A glutamate stood out in the binding site of the target, a CdiI immunity protein domain-containing protein from Luteimonas. In the starting model, an 89-residue minibinder met this residue with both nonpolar packing and a salt bridge.

Target sequence: MSDFPALRNFLSAYFHQDWAVEHDTPGAVVDYFVEGESALQVAQLRDEIARLLEQGLDEDELAGQVRDLGSEYDPSLDGGNYQEWLRDIEERLTA

Starting binder: PSLEELREIGIKEILESFKEKRKIAMKLIKAAKNKEEAKKVLKETRHKAIREIAELENAGILSEEDVEELQKKFDEEIREAVELVKKLQ

Predicted starting complex, target first:
Amino acid sequence: MSDFPALRNFLSAYFHQDWAVEHDTPGAVVDYFVEGESALQVAQLRDEIARLLEQGLDEDELAGQVRDLGSEYDPSLDGGNYQEWLRDIEERLTA
Amino acid sequence: PSLEELREIGIKEILESFKEKRKIAMKLIKAAKNKEEAKKVLKETRHKAIREIAELENAGILSEEDVEELQKKFDEEIREAVELVKKLQ
Repeated sequence: MSDFPALRNFLSAYFHQDWAVEHDTPGAVVDYFVEGESALQVAQLRDEIARLLEQGLDEDELAGQVRDLGSEYDPSLDGGNYQEWLRDIEERLTA
Repeated sequence: PSLEELREIGIKEILESFKEKRKIAMKLIKAAKNKEEAKKVLKETRHKAIREIAELENAGILSEEDVEELQKKFDEEIREAVELVKKLQ
């Protein structure tokens, strides 16, 4: 059992190899997850993102962890970084 | 049945379901009136696959490695449908 099972499932399933064919933006992917999953699953994902951000990883460490969890989206391609992206996801899961 | 037997049956059933999903998705994409309708077919098809995998994972039947492998298998299975949608542009 990994330390971040909900985050792994989210990243690997929703930010898959062809996510940009299905969705216009990374935010649209998160909205789709929220629309299609239970409140419990959303809360679990939010809690795991908070726990990951609390580890105090630098950007390279965070990018490595997120990629290892299965993400095919790289926020630096849009001028951002992984910490900002994860915080944006967390905010969207609470909205 | 043993946990390993449940795992083998479940994986087999999911893989067969992926093949059926591809067939249905291809028909619906070819009948789609516009790209947005075709994208919706892809999204709904993937969501159904995600739900099927999640049911077995939540039941303790699949490992994390099994889930990742099934996700890759789905990506391979749906590839033709993805390429068709990309060409609508």

That glutamate was the target's Glu22. The binder's helix 2 ran past it toward Tyr32 and Ala13, while helix 3 stretched from the target's Arg8 to its Val21. All structures were predicted, and the effect of each replacement was inferred from the predicted interface rather than measured. Each variant was built on the best design so far, called the reference, and compared with it.

## Variant 1: Glu44Lys and Glu64Asp

The binder's Glu44, in helix 2, only grazed the target's Tyr32. Glu64, in helix 3, lay against Met1, Ser2 and Arg8, hydrogen-bonding to the Ser2 backbone and forming a salt bridge with Arg8.

With lysine and aspartate in their places, the modelled interaction got weaker. Lys44 remained marginal, and Asp64 kept only the backbone hydrogen bond. Aspartate's shorter reach may have mattered, though neither replacement was tested alone.

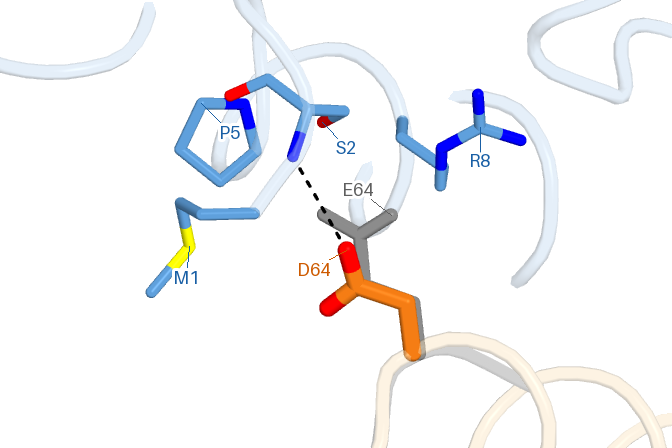
Glu64Asp beside the target's Met1, Ser2, Pro5 and Arg8, with the old side chain in gray, the new one in orange and target residues in blue. Each close-up shows one of several predicted models, with close polar atoms joined by dashes; only those that persist from model to model count as bonds in the text.

## Variant 2: Arg46Ser and Gln71Lys

Arg46, in the binder's helix 2, packed against and hydrogen-bonded to the target's His16 and paired with Glu22. Gln71, in helix 3, hydrogen-bonded to Ser12 and touched Ala13.

The modelled interaction became far weaker, and the binder could no longer be placed reliably. Serine lacks arginine's length and charge, a plausible cause, but Lys71 may have contributed.

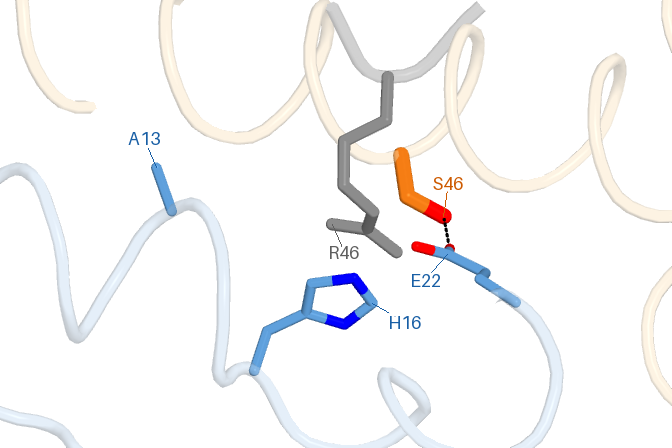
Arg46Ser with the target's Ala13, His16 and Glu22.

## Variant 3: Glu64Tyr and Arg79Ala

Both replacements fell in the binder's helix 3, where Glu64 formed a salt bridge with the target's Arg8 and Arg79 formed one with Asp18.

The modelled interaction was essentially unchanged, so the starting design remained the reference. Tyr64 lay against Arg8, Ala79 had no lasting contact, and the binder's Asp75 settled against Gln17. Either those salt bridges were dispensable or the new packing made up for them.

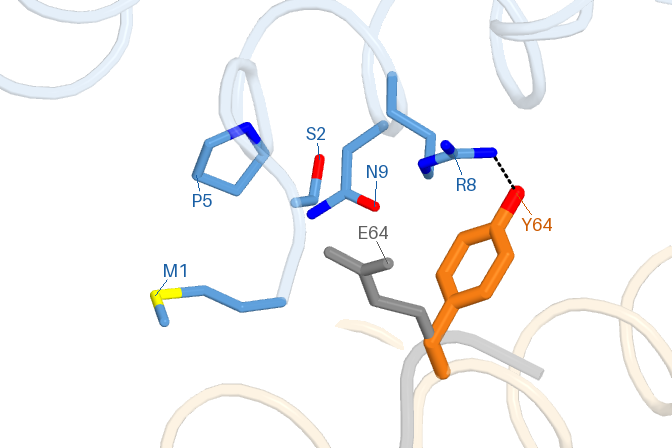
Glu64Tyr among the target's Met1, Ser2, Pro5, Arg8 and Asn9.

## Variant 4: Ile50Phe

The binder's Ile50, in helix 2, rested on the target's Ala13 and Tyr14.

Phenylalanine made the modelled interaction stronger, and this variant became the reference. Phe50 packed against Ala13 alone, while the binder's His47 lost its hold on Tyr32 and Gly36. The contacts did not explain the gain, although a broad ring may cover the small nonpolar surface of an alanine well.

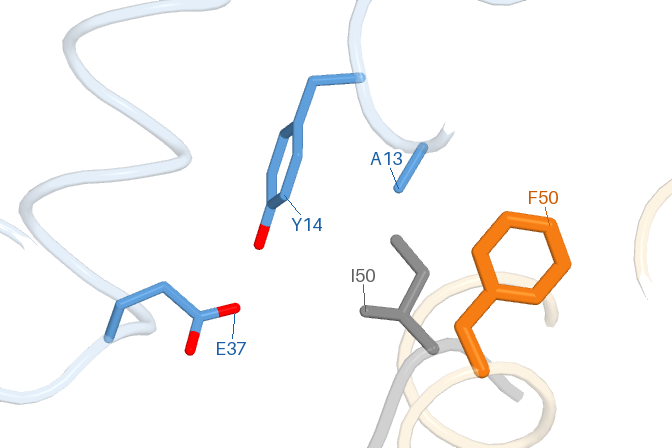
Ile50Phe next to the target's Ala13, Tyr14 and Glu37.

## Variant 5: Lys39His

Lys39, in the binder's helix 2, formed a salt bridge with Asp24 in a loop of the target.

With histidine there, the modelled interaction got much weaker and no dependable binding arrangement emerged. Histidine is shorter and mostly uncharged at neutral pH, so it probably could not stand in for lysine opposite the aspartate.

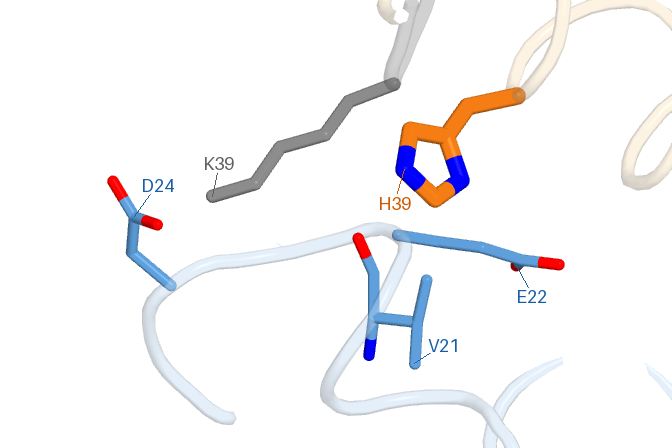
Lys39His near the target's Val21, Glu22 and Asp24.

## Variant 6: Lys39Arg and Leu42Ala

The binder's Lys39, partner of the target's Asp24, was replaced together with Leu42, which lay one helical turn away against Glu22.

The result was a far weaker modelled interaction. Yet Arg39 kept the salt bridge and added hydrogen bonds to the backbone from Val21 to His23, while Ala42 hardly reached Glu22. Lost leucine packing may have outweighed the new bonds, or arginine may have fitted poorly; the pair could not separate these explanations.

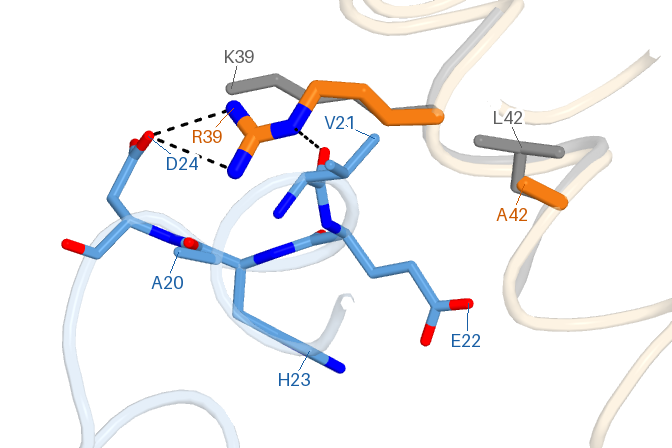
Lys39Arg and Leu42Ala along the target's Ala20, Val21, Glu22, His23 and Asp24.

## Variant 7: Val82Tyr

Val82, in the binder's helix 3, sat against the target's Asp18 and Val21.

Tyrosine left the modelled interaction much weaker. It reached farther, touching His16 and hydrogen-bonding to Glu22, but the binder's Arg46 lost its bonds to those same residues and Leu42 came off Glu22. The large ring apparently displaced better partners, so a side chain can gain contacts while the interface as a whole suffers.

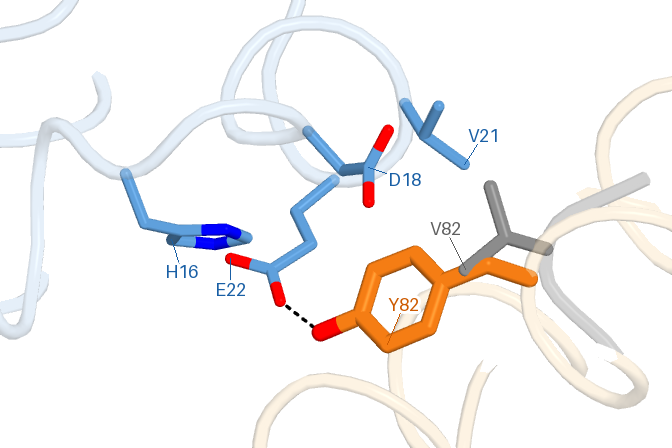
Val82Tyr with the target's His16, Asp18, Val21 and Glu22.

## Variant 8: Phe50Ala

The ring of the binder's Phe50 covered the target's Ala13.

Cutting it back to a methyl group made the modelled interaction far weaker. Ala50 held no persistent contact, and the salt bridge from the binder's Glu68 to Arg8 also disappeared. Alanine was probably too small to span the gap to the target's helix.

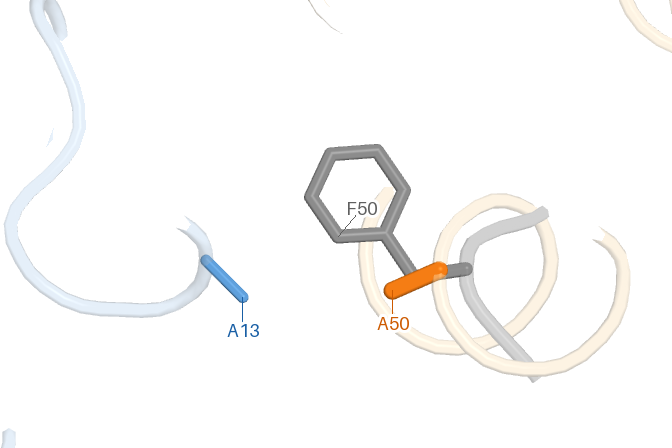
Phe50Ala opposite the target's Ala13.

## Variant 9: Arg79Glu

This replacement reversed the charge of the binder's Arg79, which paired with the target's Asp18.

The modelled interaction weakened. Glu79 lost the salt bridge and merely brushed Gln17. Since alanine had been tolerated here alongside Tyr64, the likely problem was placing a negative charge near Asp18, more than losing the positive one.

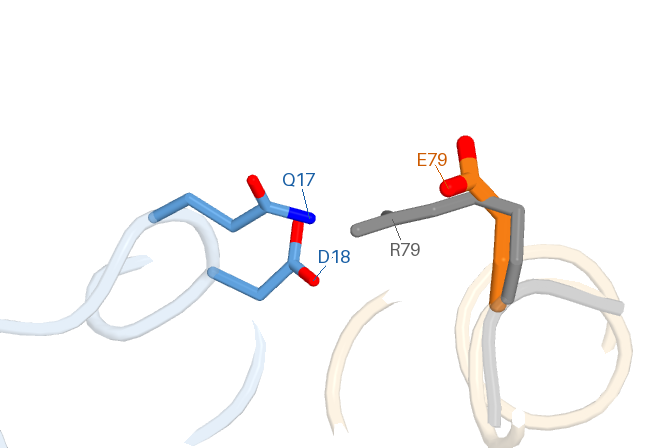
Arg79Glu near the target's Gln17 and Asp18.

## Variant 10: Phe50Lys

The binder's Phe50, lying over the target's Ala13, gave way to a long, charged side chain.

A much weaker modelled interaction followed, even though Lys50 packed against Ala13 and Tyr14 and formed a salt bridge with Glu37. The contacts alone did not account for this. One possibility is that partly burying a charge in this nonpolar patch cost more than the salt bridge returned.

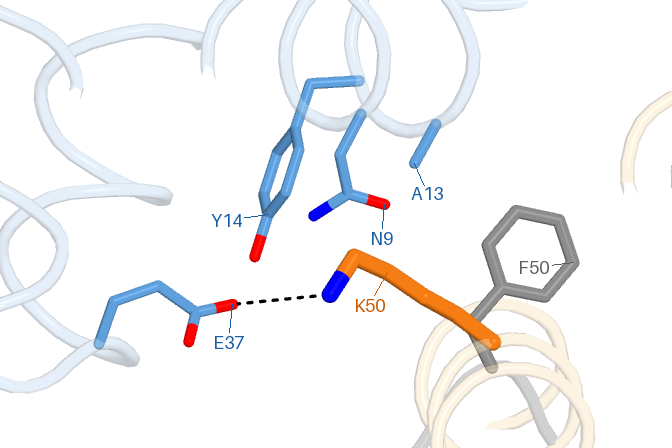
Phe50Lys among the target's Asn9, Ala13, Tyr14 and Glu37.

## Variant 11: Val85Ala

Val85, near the end of the binder's helix 3, touched the target's Val21.

The modelled interaction got far weaker with alanine, which no longer stayed in contact with the target. Valine's branches probably helped shield Val21 from water, although the penalty was large for so small a change.

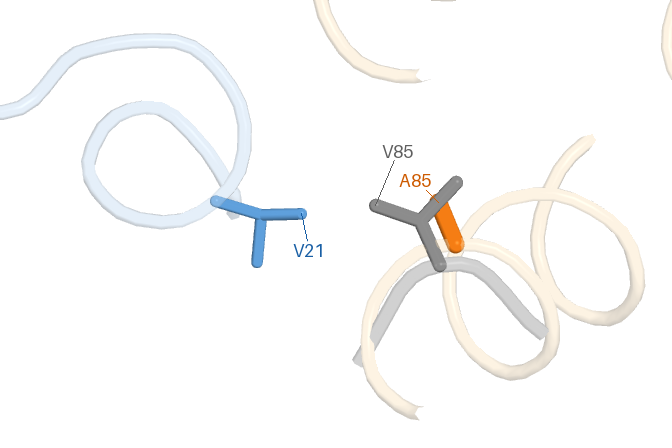
Val85Ala across from the target's Val21.

## Variant 12: Arg46Tyr and Val82His

The binder's Arg46 engaged the target's His16 and Glu22, while Val82 packed against Asp18 and Val21 nearby.

With rings at both positions, the modelled interaction was much weaker and the binder's placement became uncertain. Removing the charge that faced Glu22 or crowding position 82 could each have been responsible, in keeping with earlier variants.

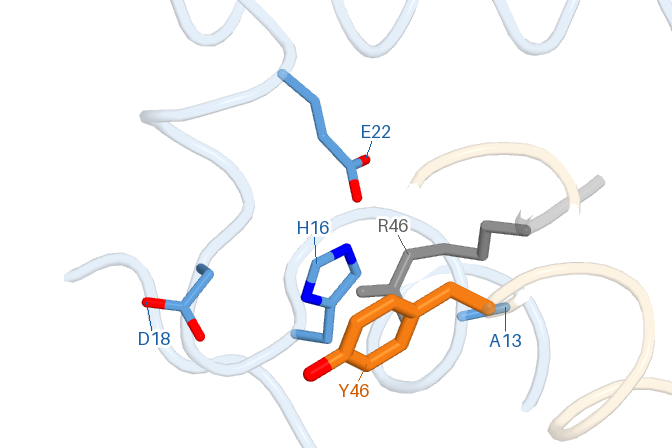
Arg46Tyr with the target's Ala13, His16, Asp18 and Glu22.

## Variant 13: Lys86Gln

Lys86, at the far end of the binder's helix 3, leaned on the target's Val21.

Glutamine left the modelled interaction about where it was, and the reference kept its lysine. Gln86 also lay against Val21, suggesting that the contact depended on the carbon portion of the side chain and had little need of charge.

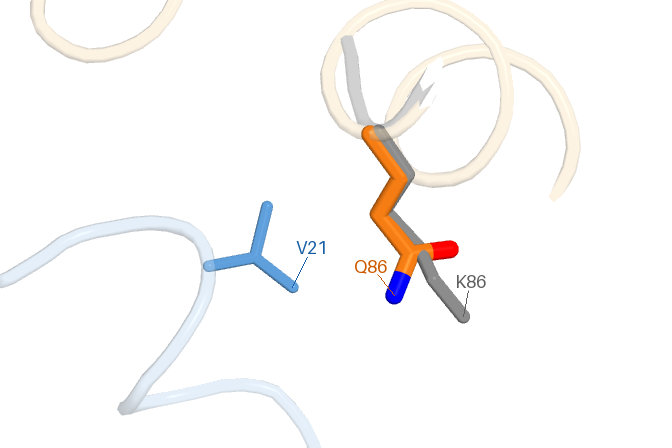
Lys86Gln beside the target's Val21.

## Variant 14: Lys40Glu and His47Arg

Both positions belonged to the binder's helix 2. Lys40 made no lasting contact, and His47 by now only skimmed the target's Tyr14, Tyr32, Gly36 and Glu37.

The modelled interaction grew stronger, and both replacements entered the reference. Arg47 hydrogen-bonded to Tyr14 and the Tyr32 backbone and packed against Tyr32 and Gly36, while Glu40 stayed clear of the target. Arginine's reach offered a likely explanation, but an indirect effect of Glu40 could not be excluded.

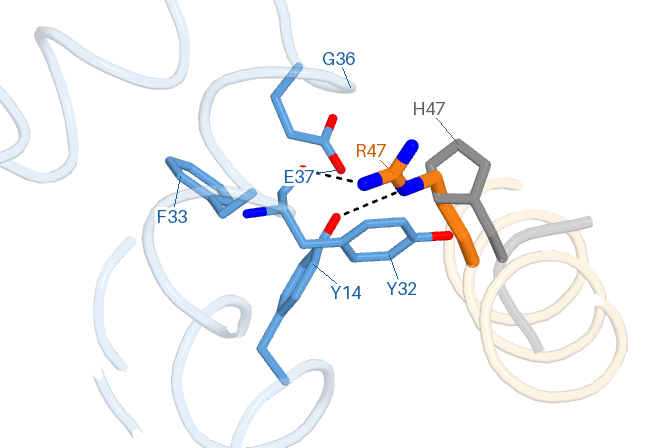
His47Arg among the target's Tyr14, Tyr32, Phe33, Gly36 and Glu37.

## Variant 15: Ala54Phe

Ala54 sat one turn beyond Phe50 in the binder's helix 2 and had no steady partner on the target.

A stronger modelled interaction resulted, and Phe54 was carried forward. Its ring packed against the target's Asn9 and Ala13, probably filling space that alanine had left empty and extending the nonpolar patch around position 50.

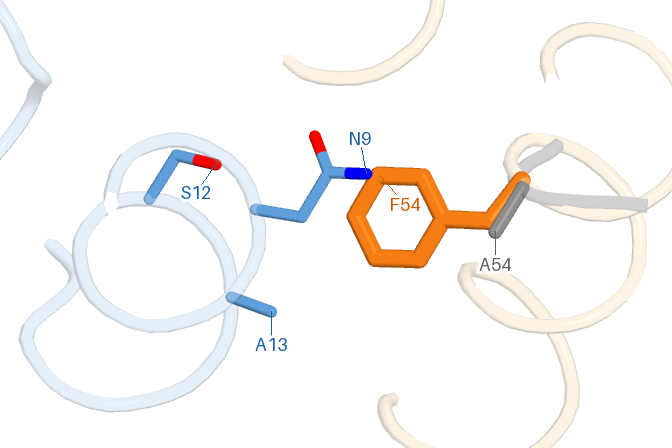
Ala54Phe over the target's Asn9, Ser12 and Ala13.

## Variant 16: Leu42Pro

The binder's Leu42 lay within helix 2, against the target's Glu22.

Proline made the modelled interaction much weaker. It scarcely touched Glu22, and the binder's Arg46 and Arg47 lost salt bridges with Glu22 and Glu35, respectively. Besides removing leucine's bulk, proline cannot donate a backbone hydrogen bond and may have distorted the helix carrying these arginines.

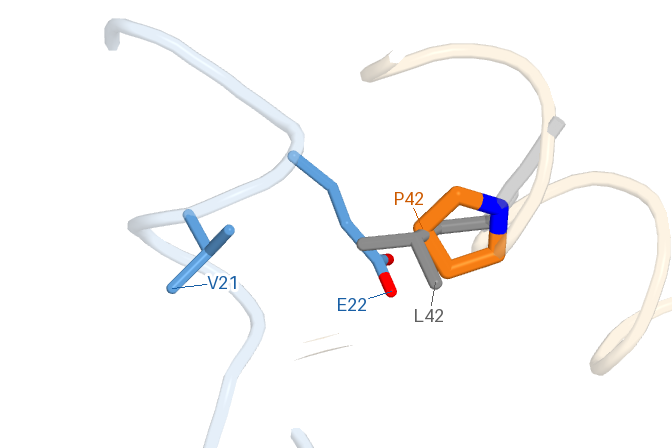
Leu42Pro near the target's Val21 and Glu22.

## Variant 17: Phe50Thr

The binder's Phe50 now shared the target's Ala13 with Phe54.

With threonine, the modelled interaction barely moved, and Phe50 stayed in the reference. Thr50 still reached Ala13 and, unlike lysine, brought no charge. The neighboring Phe54 may have made a large side chain less necessary, but threonine was never tried without it.

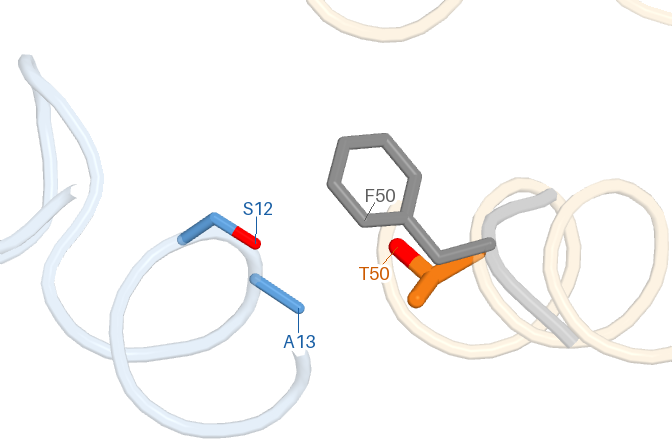
Phe50Thr beside the target's Ser12 and Ala13.

## Variant 18: Leu42Asp and Glu64Arg

The binder's Leu42 packed against the target's Glu22, and Glu64 engaged Ser2 and formed a salt bridge with Arg8.

Together the replacements gave a far weaker modelled interaction. Asp42 put a negative charge beside Glu22, and Arg64 put a positive one beside Arg8, though it also hydrogen-bonded to Asn9. Repulsion at either site, or both, probably contributed.

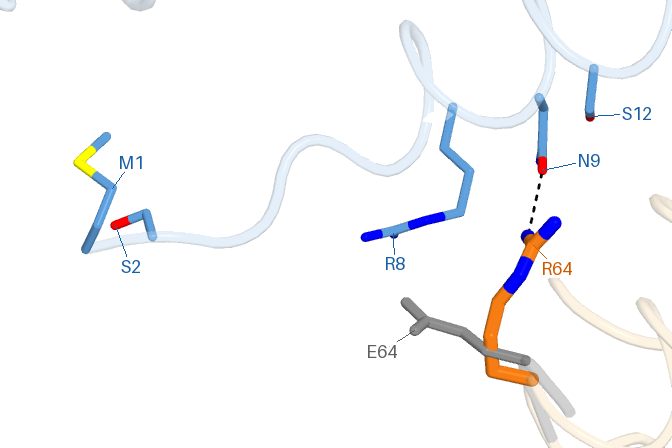
Glu64Arg among the target's Met1, Ser2, Arg8, Asn9 and Ser12.

## The resulting design and its target

The best design overall was variant 15, carrying Lys40Glu, His47Arg, Ile50Phe and Ala54Phe. Its interface was predicted with confidence, and its modelled interaction was far stronger than that of the starting binder.

Final binder: PSLEELREIGIKEILESFKEKRKIAMKLIKAAKNKEEAKEVLKETRRKAFREIFELENAGILSEEDVEELQKKFDEEIREAVELVKKLQ

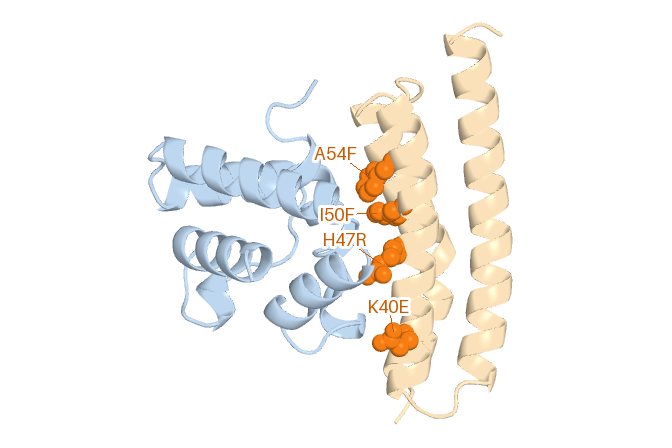
The whole final complex, with the target in pale blue, the binder in pale orange and side chains that differ from the start as orange spheres.

The predictions favored a binder whose helix 2 met the target's acidic residues with long, positive side chains: Lys39 toward Asp24 and Arg46 toward Glu22 and His16, with Leu42 packing between them. Arg47 suited the region around Tyr14, Tyr32 and Glu35, although it arrived together with Glu40, and Arg46 and most replacements of Leu42 were likewise examined only in pairs.

Over the target's Ala13, the predictions favored uncharged side chains large enough to make contact: phenylalanine at binder positions 50 and 54, with threonine acceptable at 50 once Phe54 was present. Around the target's Val21 they favored compact valines at 82 and 85, although Val85 was not a steady contact in the final model. Position 86 accepted glutamine, and positions 64 and 79 tolerated tyrosine and alanine together.

The changes to avoid, according to the predictions, were histidine at 39, proline at 42, alanine or lysine at 50, a bulky ring at 82 and alanine at 85. They also argued against an acid facing the target's Asp18 and, less directly, against like charges beside Glu22 or Arg8.